User: The target is the copper chaperone PCu(A)C: MKLGLALMLAMGTAAAHDYQVGELKIAHPWTRATPPAAKMGGVFLSVNNLSKEGDTLLKAESEVAEQAELHQMSMVDGVMKMRQVPSINVPASGEVKLAPGGLHIMLINLKQALKEGEKIPLKLTFAKAGTVEVKVRVEAMGSQGVAPGAAH

The starting minibinder is: SEEEERRRRLERLLREARRFLRRYIRERRRRGLPATYEVVGQALMQRFGPRVADIVSMHYLRDELAQ

The predicted pose of the binder on its target:
Amino acid sequence: MKLGLALMLAMGTAAAHDYQVGELKIAHPWTRATPPAAKMGGVFLSVNNLSKEGDTLLKAESEVAEQAELHQMSMVDGVMKMRQVPSINVPASGEVKLAPGGLHIMLINLKQALKEGEKIPLKLTFAKAGTVEVKVRVEAMGSQGVAPGAAH
Amino acid sequence: SEEEERRRRLERLLREARRFLRRYIRERRRRGLPATYEVVGQALMQRFGPRVADIVSMHYLRDELAQ
Repeated sequence: MKLGLALMLAMGTAAAHDYQVGELKIAHPWTRATPPAAKMGGVFLSVNNLSKEGDTLLKAESEVAEQAELHQMSMVDGVMKMRQVPSINVPASGEVKLAPGGLHIMLINLKQALKEGEKIPLKLTFAKAGTVEVKVRVEAMGSQGVAPGAAH
Repeated sequence: SEEEERRRRLERLLREARRFLRRYIRERRRRGLPATYEVVGQALMQRFGPRVADIVSMHYLRDELAQ
């Protein structure tokens, strides 16, 4: 009986946008299409660490922007705050999520507008796992990304 | 289509919010008041709600404060 095998083959392409470097899995990198005249944009993704040792995201770079920074947005007593952070910890045997309203990669001085449906390169450097390039999907201008329940 | 119409409405709202933040920053500076990310972001939040404030802050605010 080959039914189980055929089903597995039909489902085998669902993870096309996952990336791996060392024991880190990077999932669903995305950004918004830029609104008019915007020169900045946020990039969002998750990192799952399969290792029993933590890691640290040190740096991001993309040819589409002059520079990239690691940022944290937070809401404290109804006040929106954003600050640059020197690095982002990836917990041992855990996950870190970069999402709107929280941690993100800021692309600064974009060389061109980001258009919905494009993919842009992003190079990520981790202290232990090393460097990996991912393709960031450009989503709709108003996109909020993954379902809210994943933000816990 | 409905999606195109929603996109156009969002674009109009983002243009309005950008004009607001530019005027707000300029007026505060003229009065000698602080025009920081937090102060201007709060004004955006209060006037336009969290979604528009997030997008406008992400894409425009740092550059507008640097002017």

Expert: All structures and effects on binding discussed here are computed predictions, not measurements.

User: What does H59L do in the binder's third helix?

Expert: Predicted binding is about the same. His59 touches the target's Pro35 and Ala38 and hydrogen-bonds to its Met40 backbone. Leucine gives up that bond but adds the target's Thr34, so nonpolar contact may compensate. The starting design remains the reference.

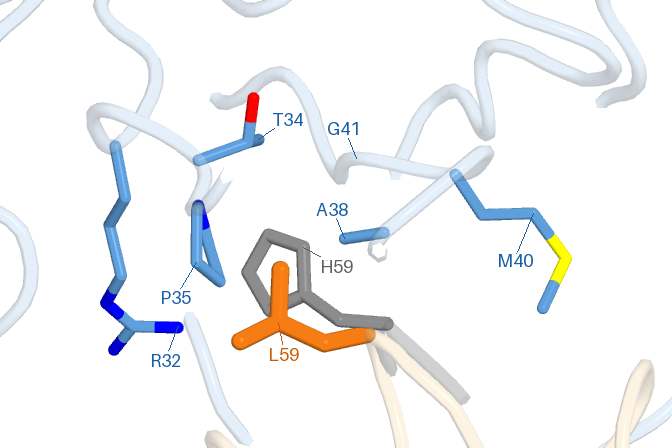
H59L near the target's Thr34, Pro35, Ala38 and Met40, with the old side chain gray, the new one orange and target residues blue. Each close-up shows one of several predicted models, with close polar atoms joined by dashes; only those that persist from model to model count as bonds in the text.

User: And E38S, in helix 2?

Expert: This mutant ranks far worse. Glu38 lies against the target's Val79 and Lys81, which serine is probably too short to reach, and the binder can no longer be placed reliably.

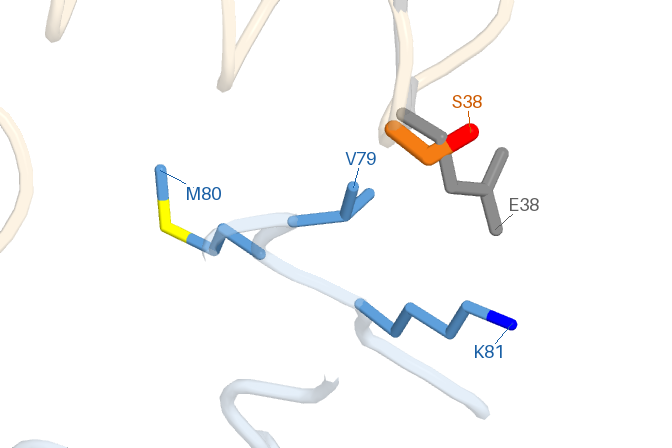
E38S, laid onto the reference pose, near the target's Val79 and Lys81.

User: What about Q42R in helix 2, with H59V and Y60I?

Expert: Binding is predicted to be much weaker, with no trustworthy pose. Gln42 only grazes the target, whereas His59 and Tyr60 both hold its loop at Pro35 and Ala38. Smaller, branched side chains may fit that loop poorly, but the replacements can't be separated.

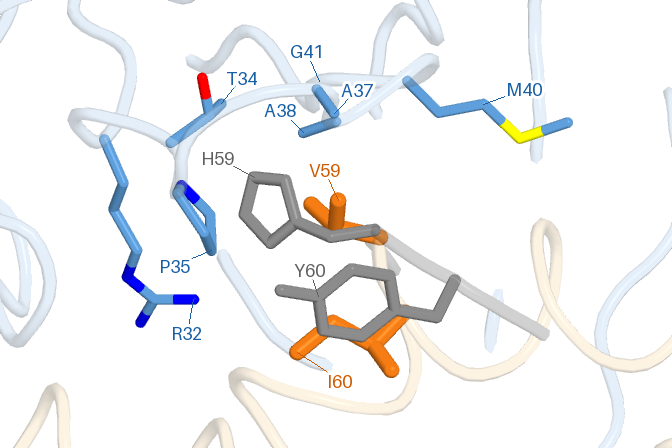
H59V and Y60I near the target's Pro35 and Ala38.

User: Suppose Q42W comes with R51L and Y60L, both in helix 3?

Expert: It ranks far worse, and its placement is uncertain. Leucines cannot make the side-chain hydrogen bonds that Arg51 and Tyr60 offer to the target's backbone at Gly142 and Pro36, though any of the three replacements could be responsible.

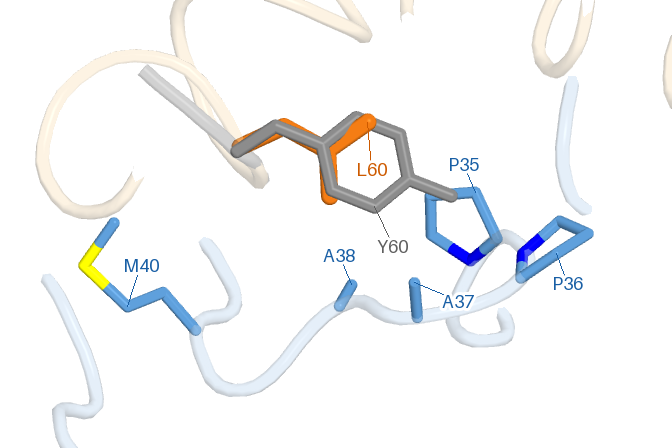
Y60L near the target's Pro35, Pro36 and Ala38.

User: How does S57G fare, in helix 3?

Expert: It is predicted to bind more tightly and becomes the reference. Ser57 skims the target's Met80, while glycine sits lightly against Met73, Met80 and Met82. The binder's Tyr37 also gains the target's Met80 and Lys81. Glycine usually destabilizes helices, but here removing a polar side chain may let the binder settle closer to these methionines.

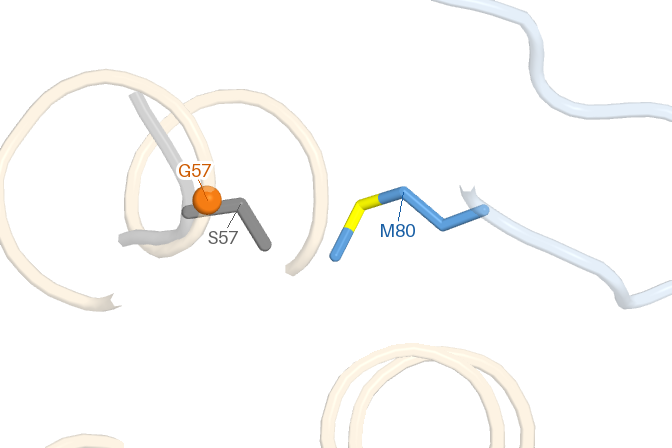
S57G beside the target's Met80.

User: What happens with R7K in helix 1, plus H59L and Y60F?

Expert: The mutant ranks far worse. Lys7 loses arginine's salt bridge to the target's Glu116. Phe60 stays on the target's loop but lacks the hydroxyl to bond with Pro36, and helix 2 loses some contact. H59L was neutral alone, so suspicion falls on the other two or the combination.

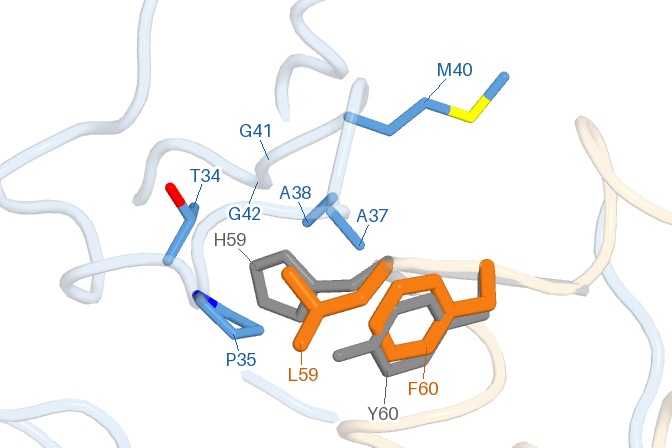
H59L and Y60F near the target's Thr34, Pro35, Ala37 and Ala38.

User: And Y60L alone?

Expert: Much weaker binding is predicted, with no dependable pose. Tyr60 covers the target's Pro35, Pro36 and Ala38. Aromatic rings stack well on prolines, and leucine offers neither that flat face nor a hydroxyl.

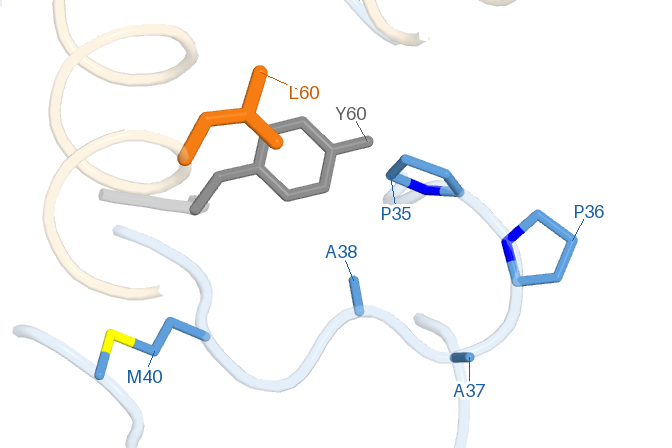
Y60L beside the target's Pro35, Pro36 and Ala38.

User: What about Y60R?

Expert: This also ranks far worse, and the binding mode is unresolved. Arginine has length and hydrogen-bond donors, but its flexible, charged side chain seems a poor substitute for a ring against this nonpolar loop.

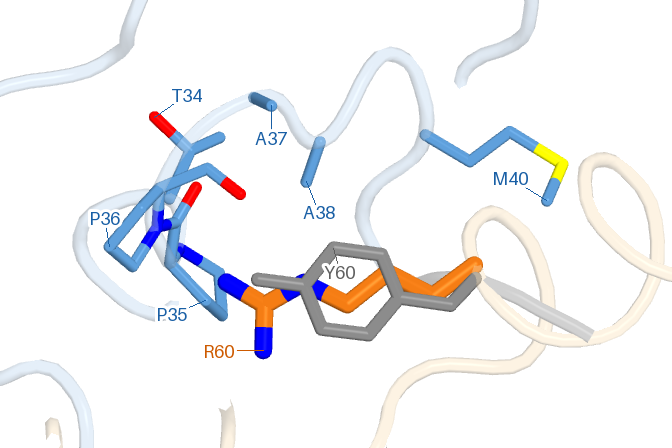
Y60R, laid onto the reference pose, near the target's Pro35, Pro36 and Ala38.

User: How about R7Q and E38L, with L61A in helix 3?

Expert: Together they are predicted to bind far more weakly. Gln7 forfeits the salt bridge to the target's Glu116, and Ala61 loses leucine's faint touch on its Met80. Leu38 still reaches the target's Val79 and Lys81 but cannot complement the lysine's charge. No single cause stands out.

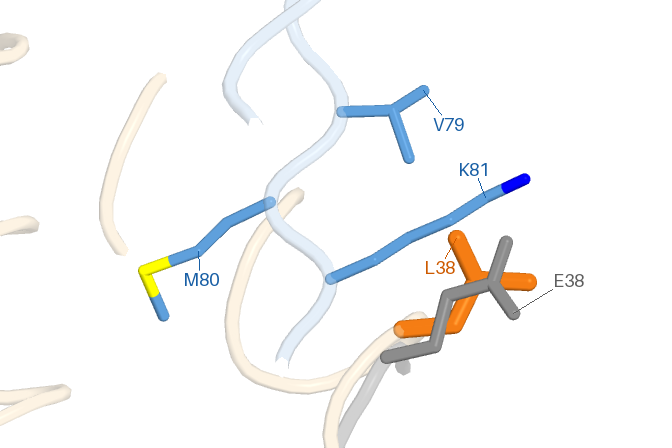
E38L beside the target's Val79 and Lys81.

User: And Y60V?

Expert: It ranks far worse, without a reliable pose. Valine is probably too short to cover the target's prolines as tyrosine does, and its branching suits helices poorly.

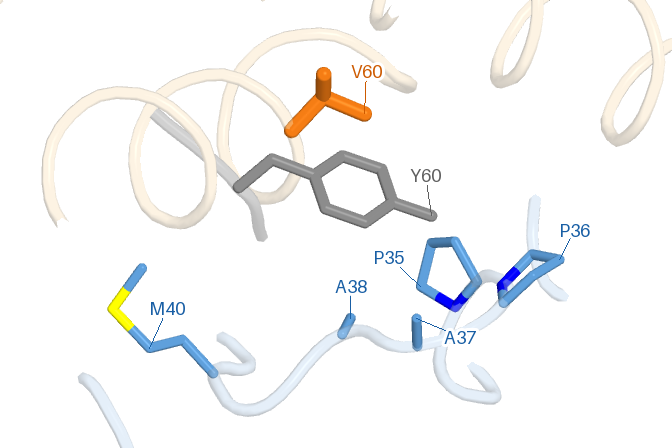
Y60V, laid onto the reference pose, near the target's Pro35, Pro36 and Ala38.

User: What of G41A in helix 2, with A53M and D63E in helix 3?

Expert: Predicted binding is much weaker, and no convincing complex emerges. Gly41 and Ala53 lie just beside the target's Met80, and Asp63 rests on its Met40. Every replacement adds bulk, so crowding is plausible, though unproven.

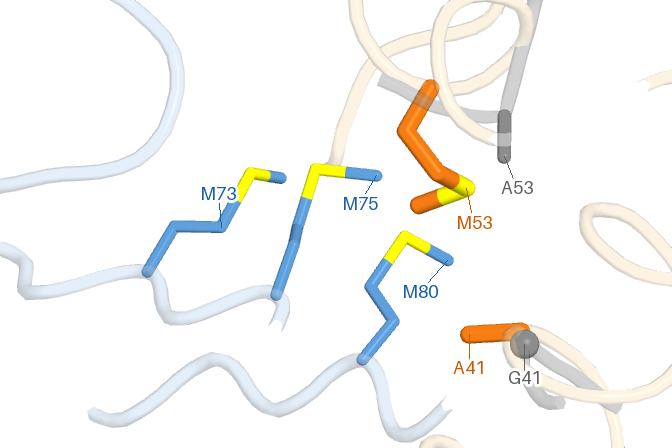
A53M and G41A, laid onto the reference pose, near the target's Met73, Met75 and Met80.

User: What does L14V in helix 1 do, with M58I and H59L in helix 3?

Expert: This mutant ranks better and is the new reference. Val14 keeps the target's Met141 but leaves Pro35. Ile58 retains the target's Phe44 and Met106, exchanging Gly42, Met82 and His104 for Gly41, while Leu59 meets its Thr34, Pro35 and Ala38. These hydrophobic shapes may fit better together, but none earns individual credit. The binder's Tyr60 shifts toward the target's Ala37 and loses its hydrogen bond, so that bond appears dispensable.

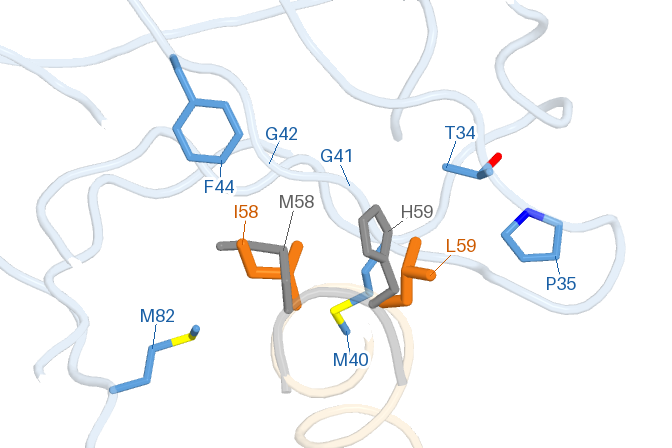
M58I and H59L near the target's Thr34, Pro35, Gly41 and Phe44.

User: And R51Q, A53Y and R62H, all in helix 3?

Expert: The prediction is far weaker binding. Gln51 drops the hydrogen bond to the target's Gly142 backbone, and His62 loses the salt bridge to its Glu69. Tyr53 adds the target's Met73, but its bulk may displace helix 2, which loses some contacts.

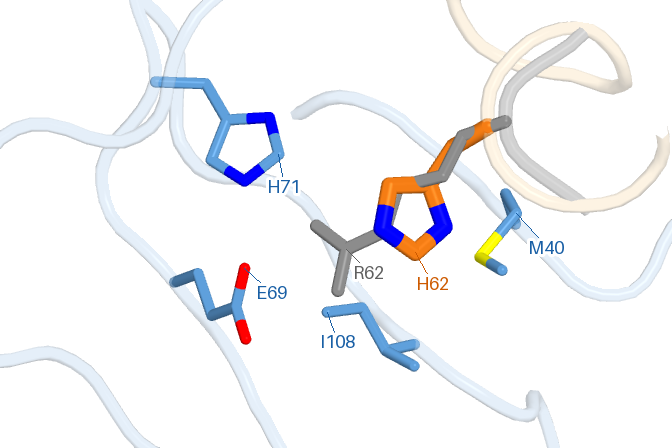
R62H near the target's Met40, Glu69 and His71.

User: What about V14I and R18F in helix 1, with I58D?

Expert: They rank far worse, leaving the pose in doubt. Val14 touches the target's Met141, and Arg18 only brushes its Ala37. My main suspect is Asp58, which puts a charge where isoleucine meets the target's hydrophobic Phe44 and Met106, but it isn't tested alone.

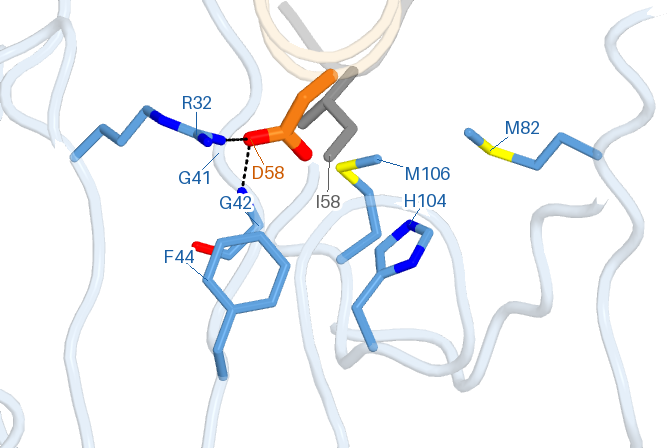
I58D near the target's Phe44 and Met106.

User: How do P50A, R51H and D63Y fare in helix 3?

Expert: The mutant is predicted to bind more weakly. Ala50, like proline, just skims the target's Met75. His51 swaps a hydrogen bond to the target's Gly142 backbone for one to Gln144, and Tyr63 moves from its Met40 to Lys39. The binder's Leu59 and Tyr60 lose some loop contact, which may contribute.

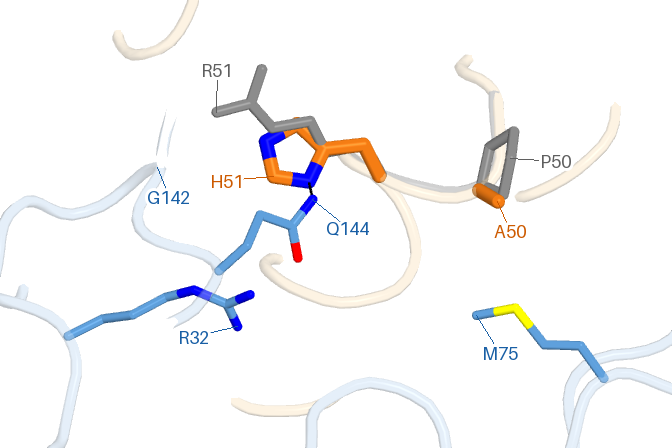
R51H and P50A near the target's Met75, Gly142 and Gln144.

User: And R7E, Y37F and D54E, one in each helix?

Expert: This combination ranks better and becomes the reference. Glu7 trades the salt bridge with the target's Glu116 for contact with Ala140 and Met141 and hydrogen bonds to the Met141 and Gly142 backbone. Phe37 keeps tyrosine's contacts with the target's Met80, Lys81 and Met82. The longer Glu54 preserves the salt bridge to the target's Arg32 while also reaching Met73 and Pro100. Either glutamate could explain the gain, but neither is isolated.

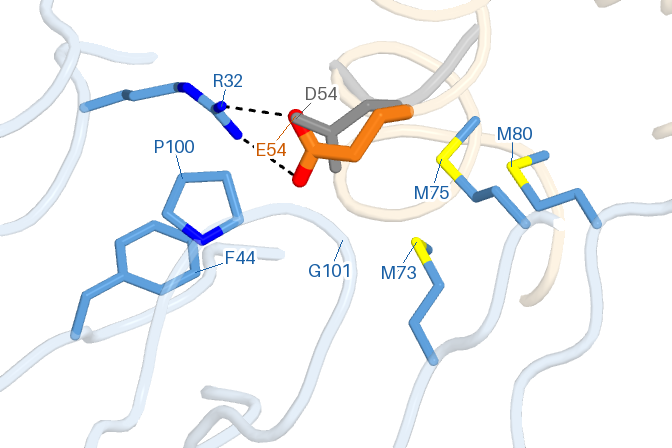
D54E near the target's Arg32, Met73, Met75 and Pro100.

User: What happens with R51H, E54Y and I58W?

Expert: Far weaker binding is predicted, with no credible placement. Tyr54 cannot form the salt bridge to the target's Arg32, His51 lacks arginine's reach, and Trp58 may be too large for the site at the target's Phe44. Their shares are unknown.

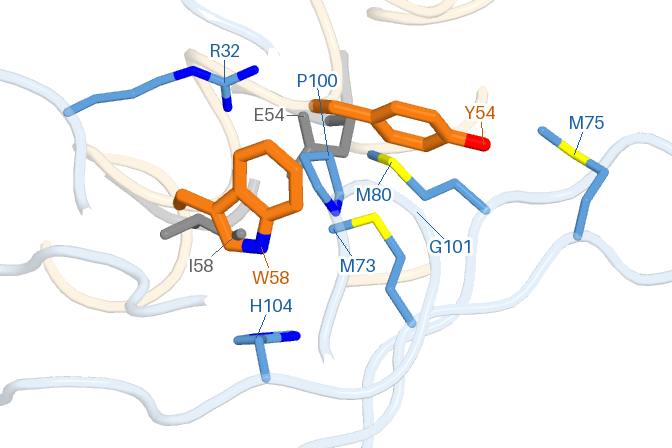
I58W and E54Y near the target's Arg32, Met73 and His104.

User: And R62L?

Expert: Its rank is essentially unchanged, so the reference keeps arginine. Arg62 forms a salt bridge with the target's Glu69 and a hydrogen bond with His71. Leucine instead nestles against the target's Met40 and Met82, apparently an even exchange of polar for hydrophobic contact.

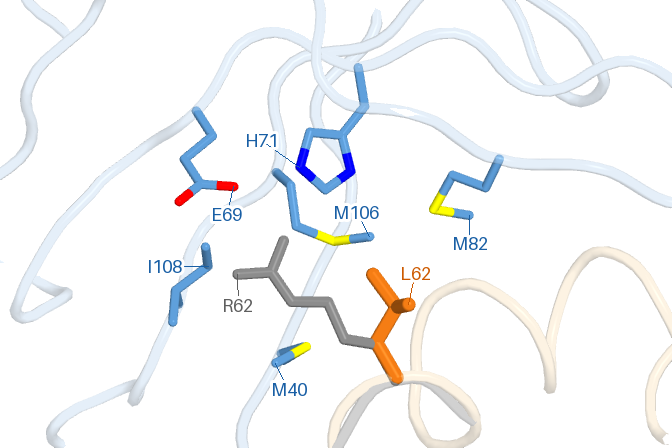
R62L near the target's Met40, Glu69, His71 and Met82.

User: What about E7T, Q42Y and I55D?

Expert: The mutant ranks far worse and cannot be positioned with confidence. Thr7 probably falls short of the backbone that Glu7 bonds to, and Asp55 puts a charge where helix 3 presses on the target's Met141 and Arg32. Gln42 merely grazes the target's Gly78, so tyrosine's role is unclear.

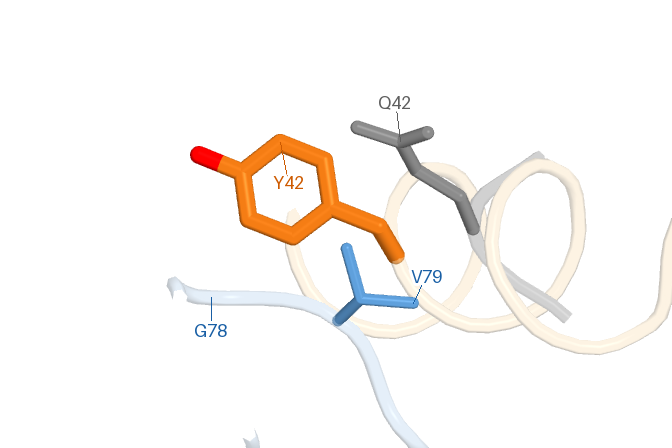
Q42Y near the target's Gly78 and Val79.

User: Which design is best overall, and what does this target want?

Expert: The best carries R7E, L14V, Y37F, D54E, S57G, M58I and H59L, and it ranks far better than the start, with a confidently predicted interface: SEEEERERRLERLVREARRFLRRYIRERRRRGLPATFEVVGQALMQRFGPRVAEIVGILYLRDELAQ

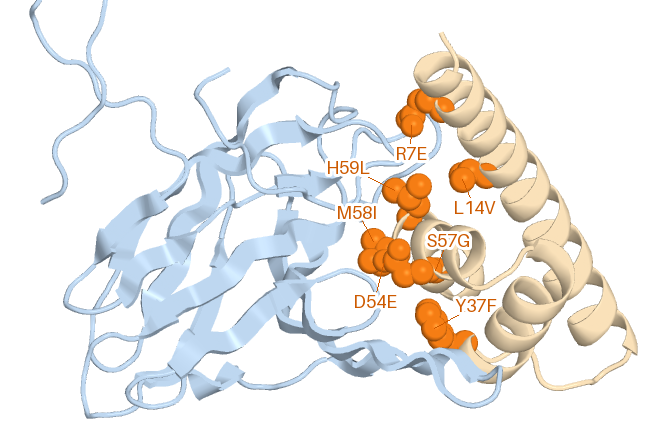
The final complex, with the target pale blue, the binder pale orange and side chains that differ from the start as orange spheres.

The predictions favor hydrophobic cover for this methionine-rich surface. Ile58 meets the target's Phe44 and Met106, Phe37 its Met80 and Met82, and Met45 its Met75, while Leu10, Val14 and Ile55 gather around its Met141. The target's loop from Thr34 to Ala38 takes leucine or histidine at binder position 59 and tyrosine at 60.

The favored polar contacts are Glu54 with the target's Arg32, Glu38 beside its Lys81, and Glu7 and Arg51 with its backbone around Gly142. Binder position 62 accepts arginine or leucine.

Single replacements support glycine at 57 and argue against serine at 38 or leucine, valine or arginine at 60. Less certainly, since the evidence comes from combinations, the predictions discourage aspartate at 55 or 58, extra bulk at 41, 53 or 58, and giving up Arg51.